# Tuning an antibody against Kurthia alkylhydroperoxidase

The target, alkylhydroperoxidase from Kurthia: MTPFQQLLSFDLTVQSLWGKMSEVLEKDNHLSADLKEEVRKTLAQENGCLYCKAKGKPNPRLYDEKMAVCTGYAEAFLKSKGQTPLAVTEVLNDYLTKEEKDELLAFICFITASQYLGALHQLQPIISK

The starting antibody Fv: VH: QVQLVETGGGLVQPGGSLRLSCEASEISSKPRPMTWVRQAPGKGLEWVSLILSSGESYLSDSLKGRFTVSRDNSKNTMNLEMNSLRAGDTAVYYCARVVVKPGGFEYVWGQGTTVTVSS VL: AIQLTQSPSSLSASVGDRVTITCQATHDIRGNLNWYQQKPGKAPKLLIYDASRLLTGVPSRFSGSGFGTTFTFTISSLQPEDIATYFCHQLGYYSLIFGPGTKVEIK

Computed backbone of the complex, before any changes:
């Protein structure tokens, strides 16, 4: 059981459903798992979860244009409290299908909720030797 | 890599009209939102308009009814139609275009075109 | 609507001096604050985005900090080529919001 999973031990049904949602949203789907991992790492830089942040940094050297747009949208989300500027949203719509956009938005919201949970519990990085 | 060139500035009398154009020298794979910003002599920067890749547009409230923004995606241009010009419209007019780069979005600016409203 | 103010409106400093400019927002804008440099007769040039992140190619003597409503821009050692007006900027929902600018001159 991971340190994050233990935060949900107050209710085993909640823990299970949260874990299943995470598994489903993080896999290849309309958006690749690799792209979504870069979005997760981008969000982790600013959402306050030290455990989440320690899992890796964004790697912009490897971004194609779609990855740059999606991670850039995640940064705009972090700055705008959910009211992302129209110019930024318009660029996103030009690069993504409706299904890809819907998946990206759901992923951003779910990951943010998870990272806030880790932040509120002050979850610390795993120290490895 | 994208360069923007504004044209159409000049001297005009109060009540007159001008059409400004902004042309991008290189086209990305998709159109991008573009904006007009102006700067009166010795003053700060003032937002004028936004036009989306779809053609949907937004103008500063003080300029509605006098200014219109449009675009031609086949020519990668944006235009600003200015009517009923006043001395207060004297400014350098910049166009700017959203560009995508790793780490986010930013605006690339043109060099500006000068509009002078004077008798 | 969000408004940005800057202080001071102008300053004079010597080459090598540390220069500090403050920007205040009327509402919490988190880290959505950029810094532009504008030299006379030129278009604005982005230096710092997201309050503290230097654009590639910008000299390391420039820095920014802040979150929420109060932001600081610093030149650690003023150079002759840094004579310019500096603007804070926030990307609004459909507009660009600018501070009034701070003119920096060499004594």
């Amino acid at each position: 059981m991971t340190p994050f999973q233990q935060l949900l031990s107050f209710d085993l049904t909640v823990q299970s459903l949260w874990g299943k949602m995470s598994e489903v949203l993080e896999k290849d789907n309309h958006l690749s798992a690799d792209l979504k991992e870069e979005v997760r790492k981008t969000l982790a830089q600013e959402n306050g979860c030290l455990y989440c942040k320690a899992k890796g940094k964004p790697n912009p050297r490897l971004y194609d244009e779609k990855m740059a747009v999606c991670t850039g949208y995640a940064e705009a989300f972090l700055k705008s409290k959910g009211q992302t500027p129209l110019a930024v949203t318009e660029v996103l719509n030009d690069y993504l299908t409706k299904e890809e956009k819907d998946e990206l938005l759901a992923f951003i919201c779910f990951i943010t909720a998870s990272q806030y949970l880790g932040a509120l519990h002050q979850l610390q990085p795993i120290i490895s030797k | 890599q994208v360069q923007l060139v504004e044209t159409g500035g000049g001297l005009v009398q109060p009540g007159g009209s001008l059409r400004l154009s902004c042309e991008a020298s290189e086209i990305s794979s998709k159109p991008r939102p573009m904006t007009w910003v102006r700067q009166a002599p010795g003053k700060g920067l003032e937002w004028v308009s936004l036009i989306l890749s779809s053609g949907e547009s937004y103008l500063s409230d003080s300029l509605k009814g006098r200014f219109t923004v449009s675009r031609d995606n086949s020519k990668n241009t944006m235009n600003l139609e200015m009517n009923s010009l006043r001395a207060g419209d004297t400014a350098v007019y910049y166009c700017a275009r959203v560009v995508v780069k790793p780490g986010g979005f930013e605006y690339v600016w043109g060099q500006g075109t000068t509009v002078t409203v004077s008798s | 609507a969000i408004q940005l103010t800057q202080s001071p409106s102008s300053l004079s400093a010597s080459v090598g001096d540390r220069v500090t400019i403050t920007c205040q927002a009327t509402h919490d804008i988190r880290g959505n604050l950029n810094w532009y440099q504008q030299k006379p007769g030129k278009a604005p040039k982005l230096l710092i985005y997201d309050a503290s992140r230097l654009l590639t190619g910008v000299p390391s003597r420039f820095s920014g900090s802040g979150f929420g409503t109060t932001f600081t821009f610093t030149i650690s050692s003023l150079q002759p080529e840094d004579i310019a007006t500096y603007f804070c900027h926030q990307l609004g929902y459909y507009s660009l919001i600018f501070g009034p600018g701070t003119k920096v001159e060499i004594k």

Antibody residues carry the prefix H: for the heavy chain or L: for the light, and target residues have none. Numbering is sequential along each chain. Every structure and binding effect here is computed rather than measured.

The site is mostly helical. Target V69, L86, V88 and V91 offer hydrophobic surface, while E75, K79, K81, E90 and D94 supply charges. Each candidate is compared with the parent, the best design up to that point.

## H:S53T and L:G31Y

Q: What do threonine in CDR-H2 and tyrosine in CDR-L1 do together?

A: The pair ranks higher and becomes the parent. L:Y31 rests against E46, L78 and K79, where glycine had no lasting contact. H:T53 keeps serine's interactions with E90 and adds a backbone hydrogen bond to it. Either change could contribute.

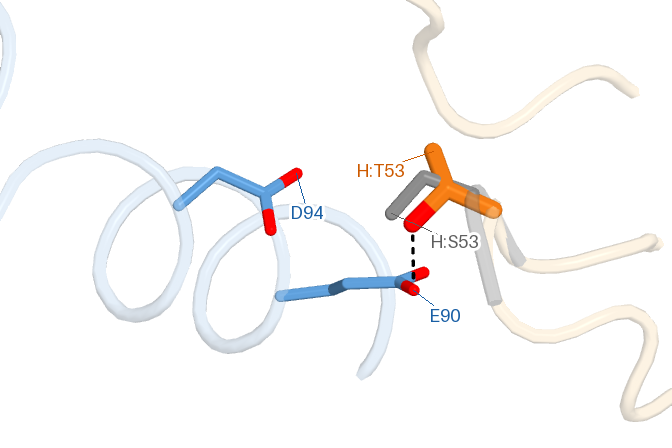
H:S53T with E90 and D94, showing the old side chain in gray, the new in orange and target residues in blue. Only one of the repeated predictions is pictured each time, with dashes for its possible hydrogen bonds; a bond that most other predictions lack is treated as absent in the text.

## H:G103L

Q: What happens when leucine replaces a CDR-H3 glycine?

A: Predicted binding is essentially unchanged, and the parent stays. Glycine grazes P60 and E75, whereas leucine settles against P60. Elsewhere H:R32 loses its packing with Y95, which may offset that gain.

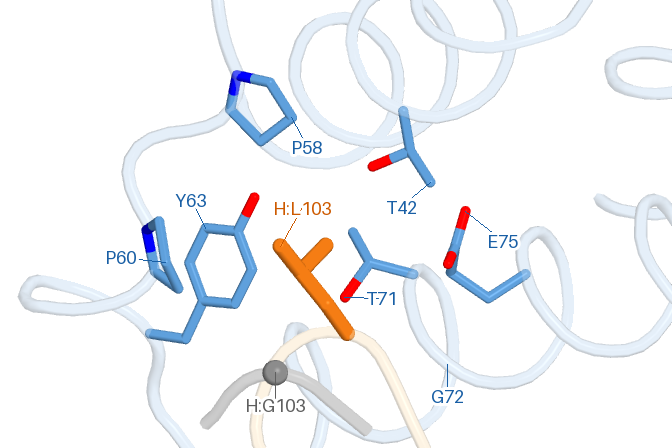
H:G103L amid target residues including P60 and E75.

## H:P31Y

Q: How does tyrosine fare in place of a CDR-H1 proline?

A: It ranks lower. Both residues only skim D94, and H:P33 loses contact with V91. Proline's rigid ring may help hold the loop in shape.

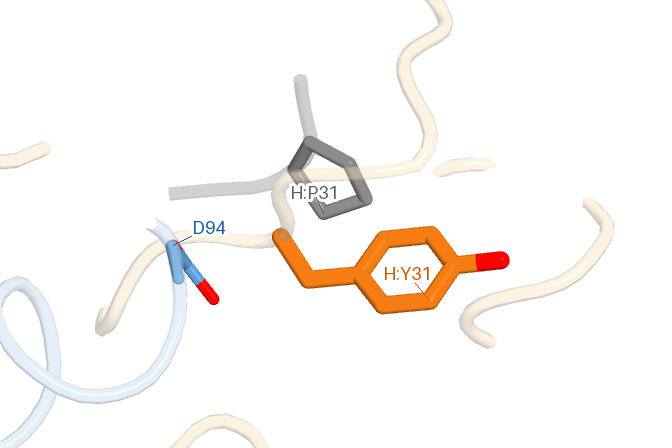
H:P31Y beside D94.

## L:Y31N

Q: What if the CDR-L1 tyrosine becomes a small, polar asparagine?

A: This is predicted to impair binding. Contacts with E46, L78 and K79 dwindle to a brush with K79. A broad ring probably suits this patch because it covers both the leucine and the carbon stems of the charged residues.

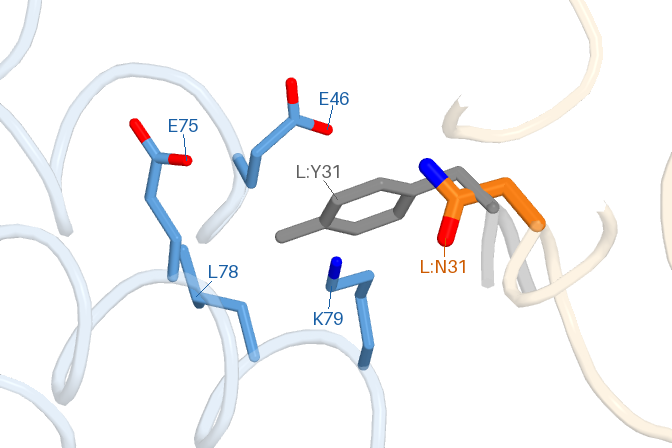
L:Y31N with E46, E75, L78 and K79.

## L:Y31W

Q: And with tryptophan at the same position?

A: The candidate ranks about level, so tyrosine stays. Tryptophan covers the same residues, suggesting that either ring serves. Meanwhile L:R30 gains packing with K79, and H:R32 loses it with Y95.

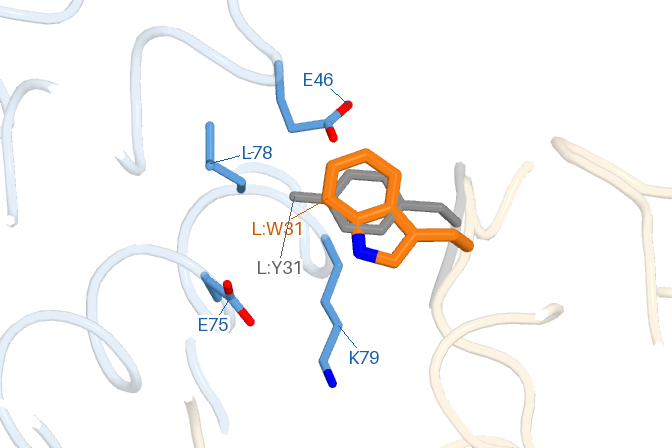
L:Y31W with E46, E75, L78 and K79.

## L:L91E

Q: What comes of trading a CDR-L3 leucine for glutamate?

A: The predicted effect is positive, and the change is carried forward. Both side chains lie against P85, so the local contacts offer no explanation. Elsewhere, packing appears between H:K30 and D94, H:V100 and Y95, and L:Y31 and E75. It disappears between H:R32 and Y95, H:P33 and V91, and H:P102 and P60. The antibody may be settling differently on the site.

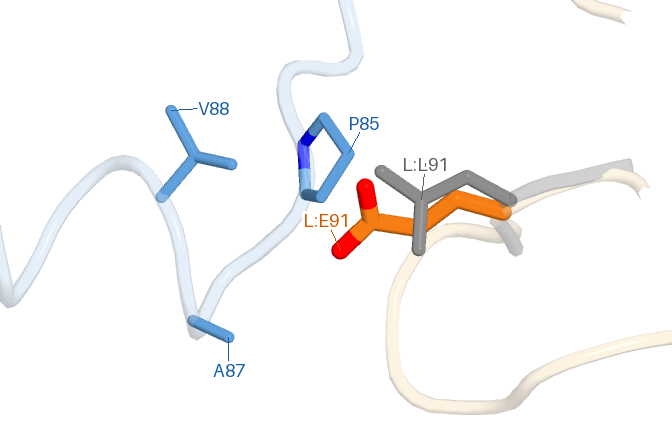
L:L91E with P85, A87 and V88.

## L:R53K and L:L55Q

Q: How do lysine and glutamine fare in CDR-L2?

A: Predicted binding is improved, and both join the parent. L:R53 has by now lost its starting salt bridge to E75, and lysine restores it. Neither residue at L:55 holds a contact with the target. The bridge is a plausible cause, though neither change is tested alone.

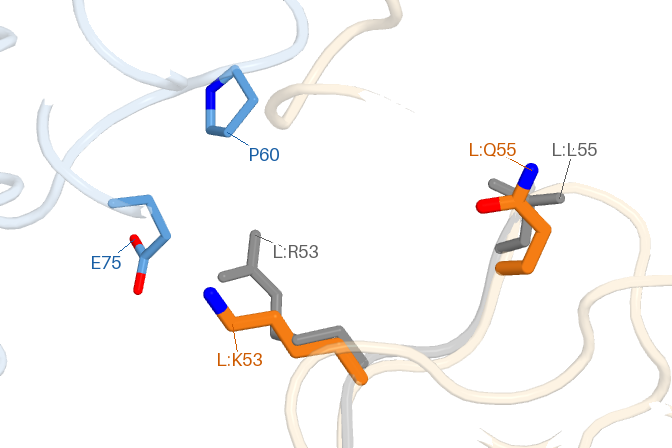
L:R53K and L:L55Q with P60 and E75.

## H:R32K

Q: Does it matter whether this CDR-H1 residue is arginine or lysine?

A: The predicted effect is neutral, and arginine remains. Lysine keeps the packing and salt bridge with D94 but drops the hydrogen bond to Y95, which appears dispensable.

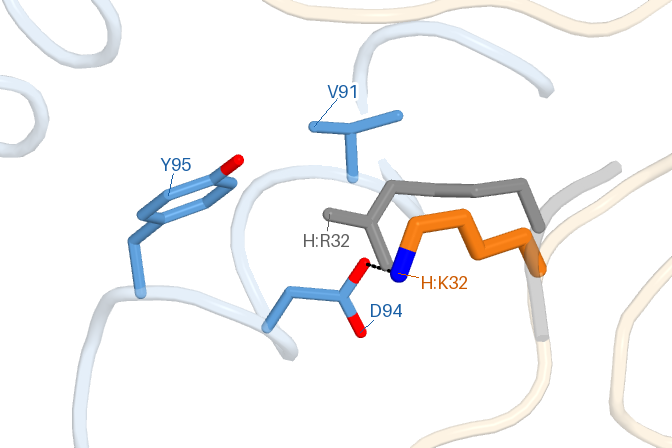
H:R32K with V91, D94 and Y95.

## H:K101V

Q: What if a CDR-H3 lysine becomes valine?

A: The ranking hardly moves, and the parent stands. Both residues merely graze A68, so there is probably little interaction to gain or lose.

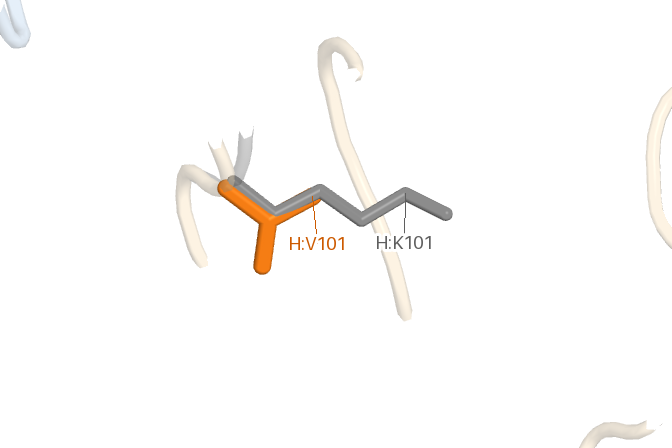
H:K101V, with no target residue near enough to draw.

## L:R30F

Q: How does phenylalanine compare with arginine in CDR-L1?

A: It is disfavored by the calculation. The ring still meets K81 but cannot make arginine's hydrogen bond to the L78 backbone, a likely source of the penalty.

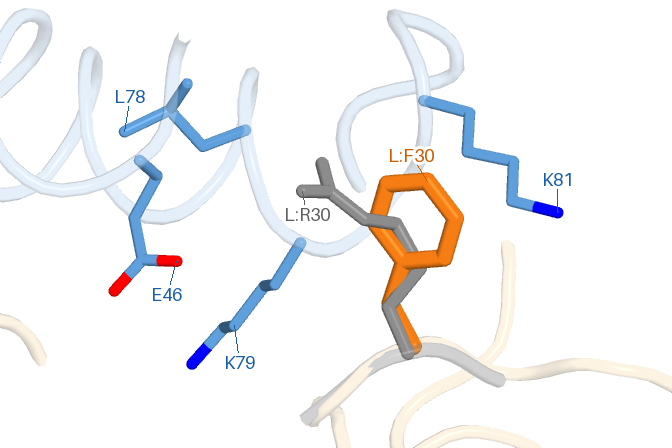
L:R30F with E46, L78, K79 and K81.

## H:R32G

Q: What happens with no side chain at all at H:32?

A: Predicted binding is about the same, so the parent is retained. The D94 salt bridge and Y95 hydrogen bond vanish, but H:K30 now reaches Y95 and H:P33 reaches V91. These neighbors may compensate.

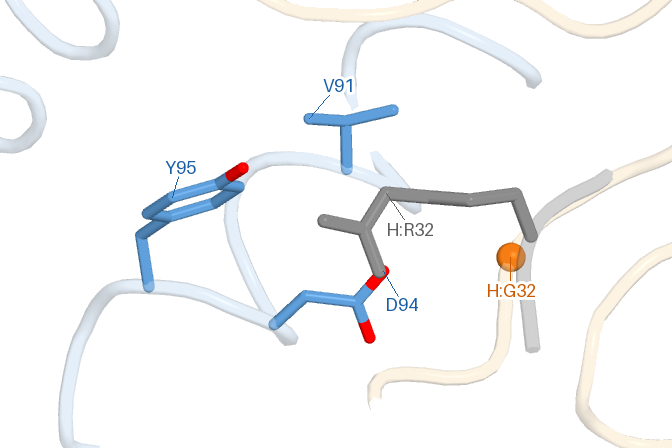
H:R32G with V91, D94 and Y95.

## H:G103K and L:G92R

Q: What follows when a glycine in each CDR3 becomes positively charged?

A: The candidate ranks far lower. H:K103 finds no stable partner where glycine skimmed P60, and L:R92, like glycine, only brushes P85. Both L:Y31 and L:K53 lose their hold on E75. Added bulk, charge or reduced backbone freedom may disturb the loops, and either change could be responsible.

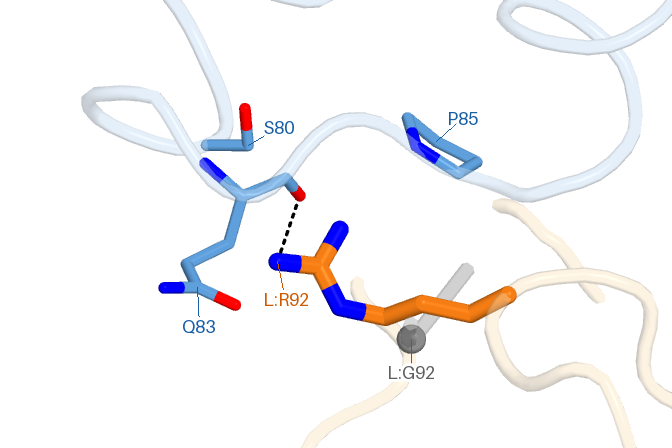
L:G92R with S80, Q83 and P85.

## H:R32Y and L:Y31N

Q: How does tyrosine in CDR-H1 combine with asparagine in CDR-L1?

A: Predicted binding is reduced. H:Y32 keeps a hydrogen bond to Y95 and exchanges the D94 contacts for V91. L:N31 gives up the ring's contacts with E46, E75 and K79, leaving only a faint touch on K79, and L:R30 stops packing against K81. Since L:Y31N also ranks lower alone, it is the likelier cause.

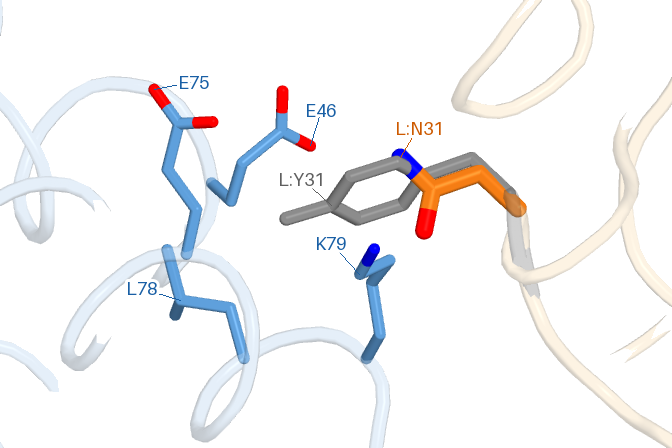
L:Y31N among E46, E75, L78 and K79.

## L:D50M

Q: What does methionine do in place of a CDR-L2 aspartate?

A: The predicted effect is negative. Methionine removes a like charge near E75 and lies against E46 and E75, but forfeits the K79 salt bridge. L:Y31 also trades its E75 contacts, hydrogen bond included, for L78. These losses seem to outweigh the gains, even with a new bridge from H:K30 to D94.

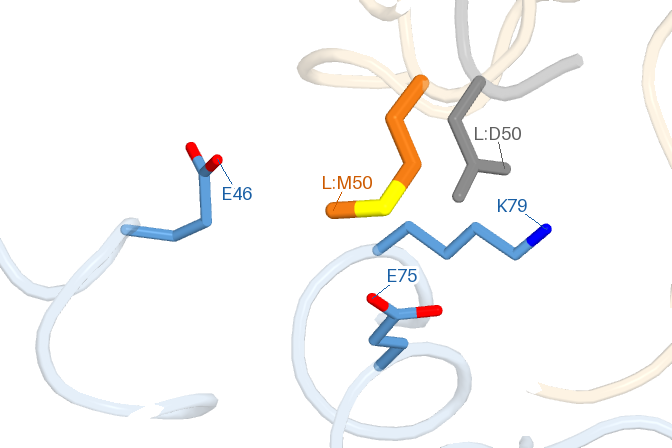
L:D50M with E46, E75 and K79.

## H:R32K and H:Y107I

Q: What if lysine at H:32 comes with isoleucine in CDR-H3?

A: Together they rank lower. Lysine keeps only the D94 salt bridge, and isoleucine loses tyrosine's glancing contact with A87. Because H:R32K alone is neutral, suspicion falls on H:Y107I, although so faint a contact explains little.

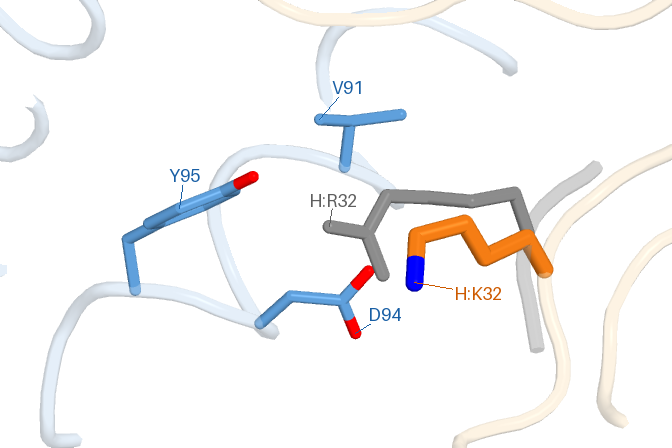
H:R32K beside V91, D94 and Y95.

## The final design

The best design carries H:S53T, L:G31Y, L:R53K, L:L55Q and L:L91E. It ranks far higher than the start, and its interface is predicted with confidence.

Its sequence: VH: QVQLVETGGGLVQPGGSLRLSCEASEISSKPRPMTWVRQAPGKGLEWVSLILTSGESYLSDSLKGRFTVSRDNSKNTMNLEMNSLRAGDTAVYYCARVVVKPGGFEYVWGQGTTVTVSS VL: AIQLTQSPSSLSASVGDRVTITCQATHDIRYNLNWYQQKPGKAPKLLIYDASKLQTGVPSRFSGSGFGTTFTFTISSLQPEDIATYFCHQEGYYSLIFGPGTKVEIK

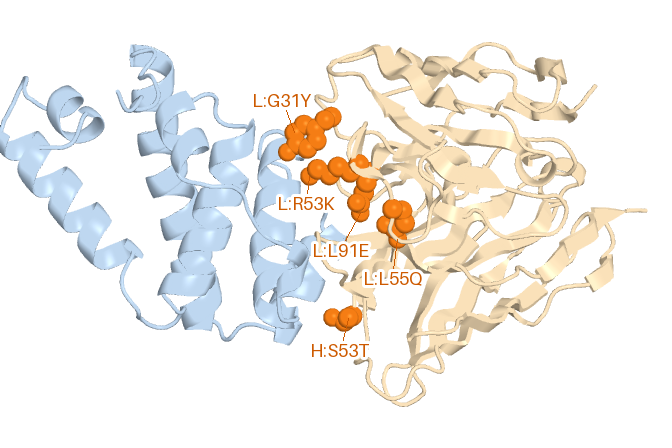
The final complex, with the target pale blue, the antibody pale orange and the changed side chains as orange spheres.

## What this target wants

The predictions favor a hydrophobic center with matched polar contacts around it. In the model, H:V100 and H:F105 cover the surface around V69, while H:L52, H:Y58 and L:Y93 gather at L86, though no candidate varies these positions.

Around that center, the calculations prefer a large aromatic at L:31, arginine at L:30 for the L78 backbone, aspartate at L:50 for K79, and glutamate over leucine at L:91. Threonine at H:53 facing E90 and lysine at L:53 facing E75 are each favored as part of a pair. H:32 tolerates lysine or even glycine, despite arginine's conspicuous contacts.

The predictions argue against shrinking L:Y31 to asparagine, making L:R30 or L:D50 hydrophobic, and putting long, positive side chains at H:103 and L:92 together. They also favor keeping H:P31 and probably H:Y107, however little those residues touch the target.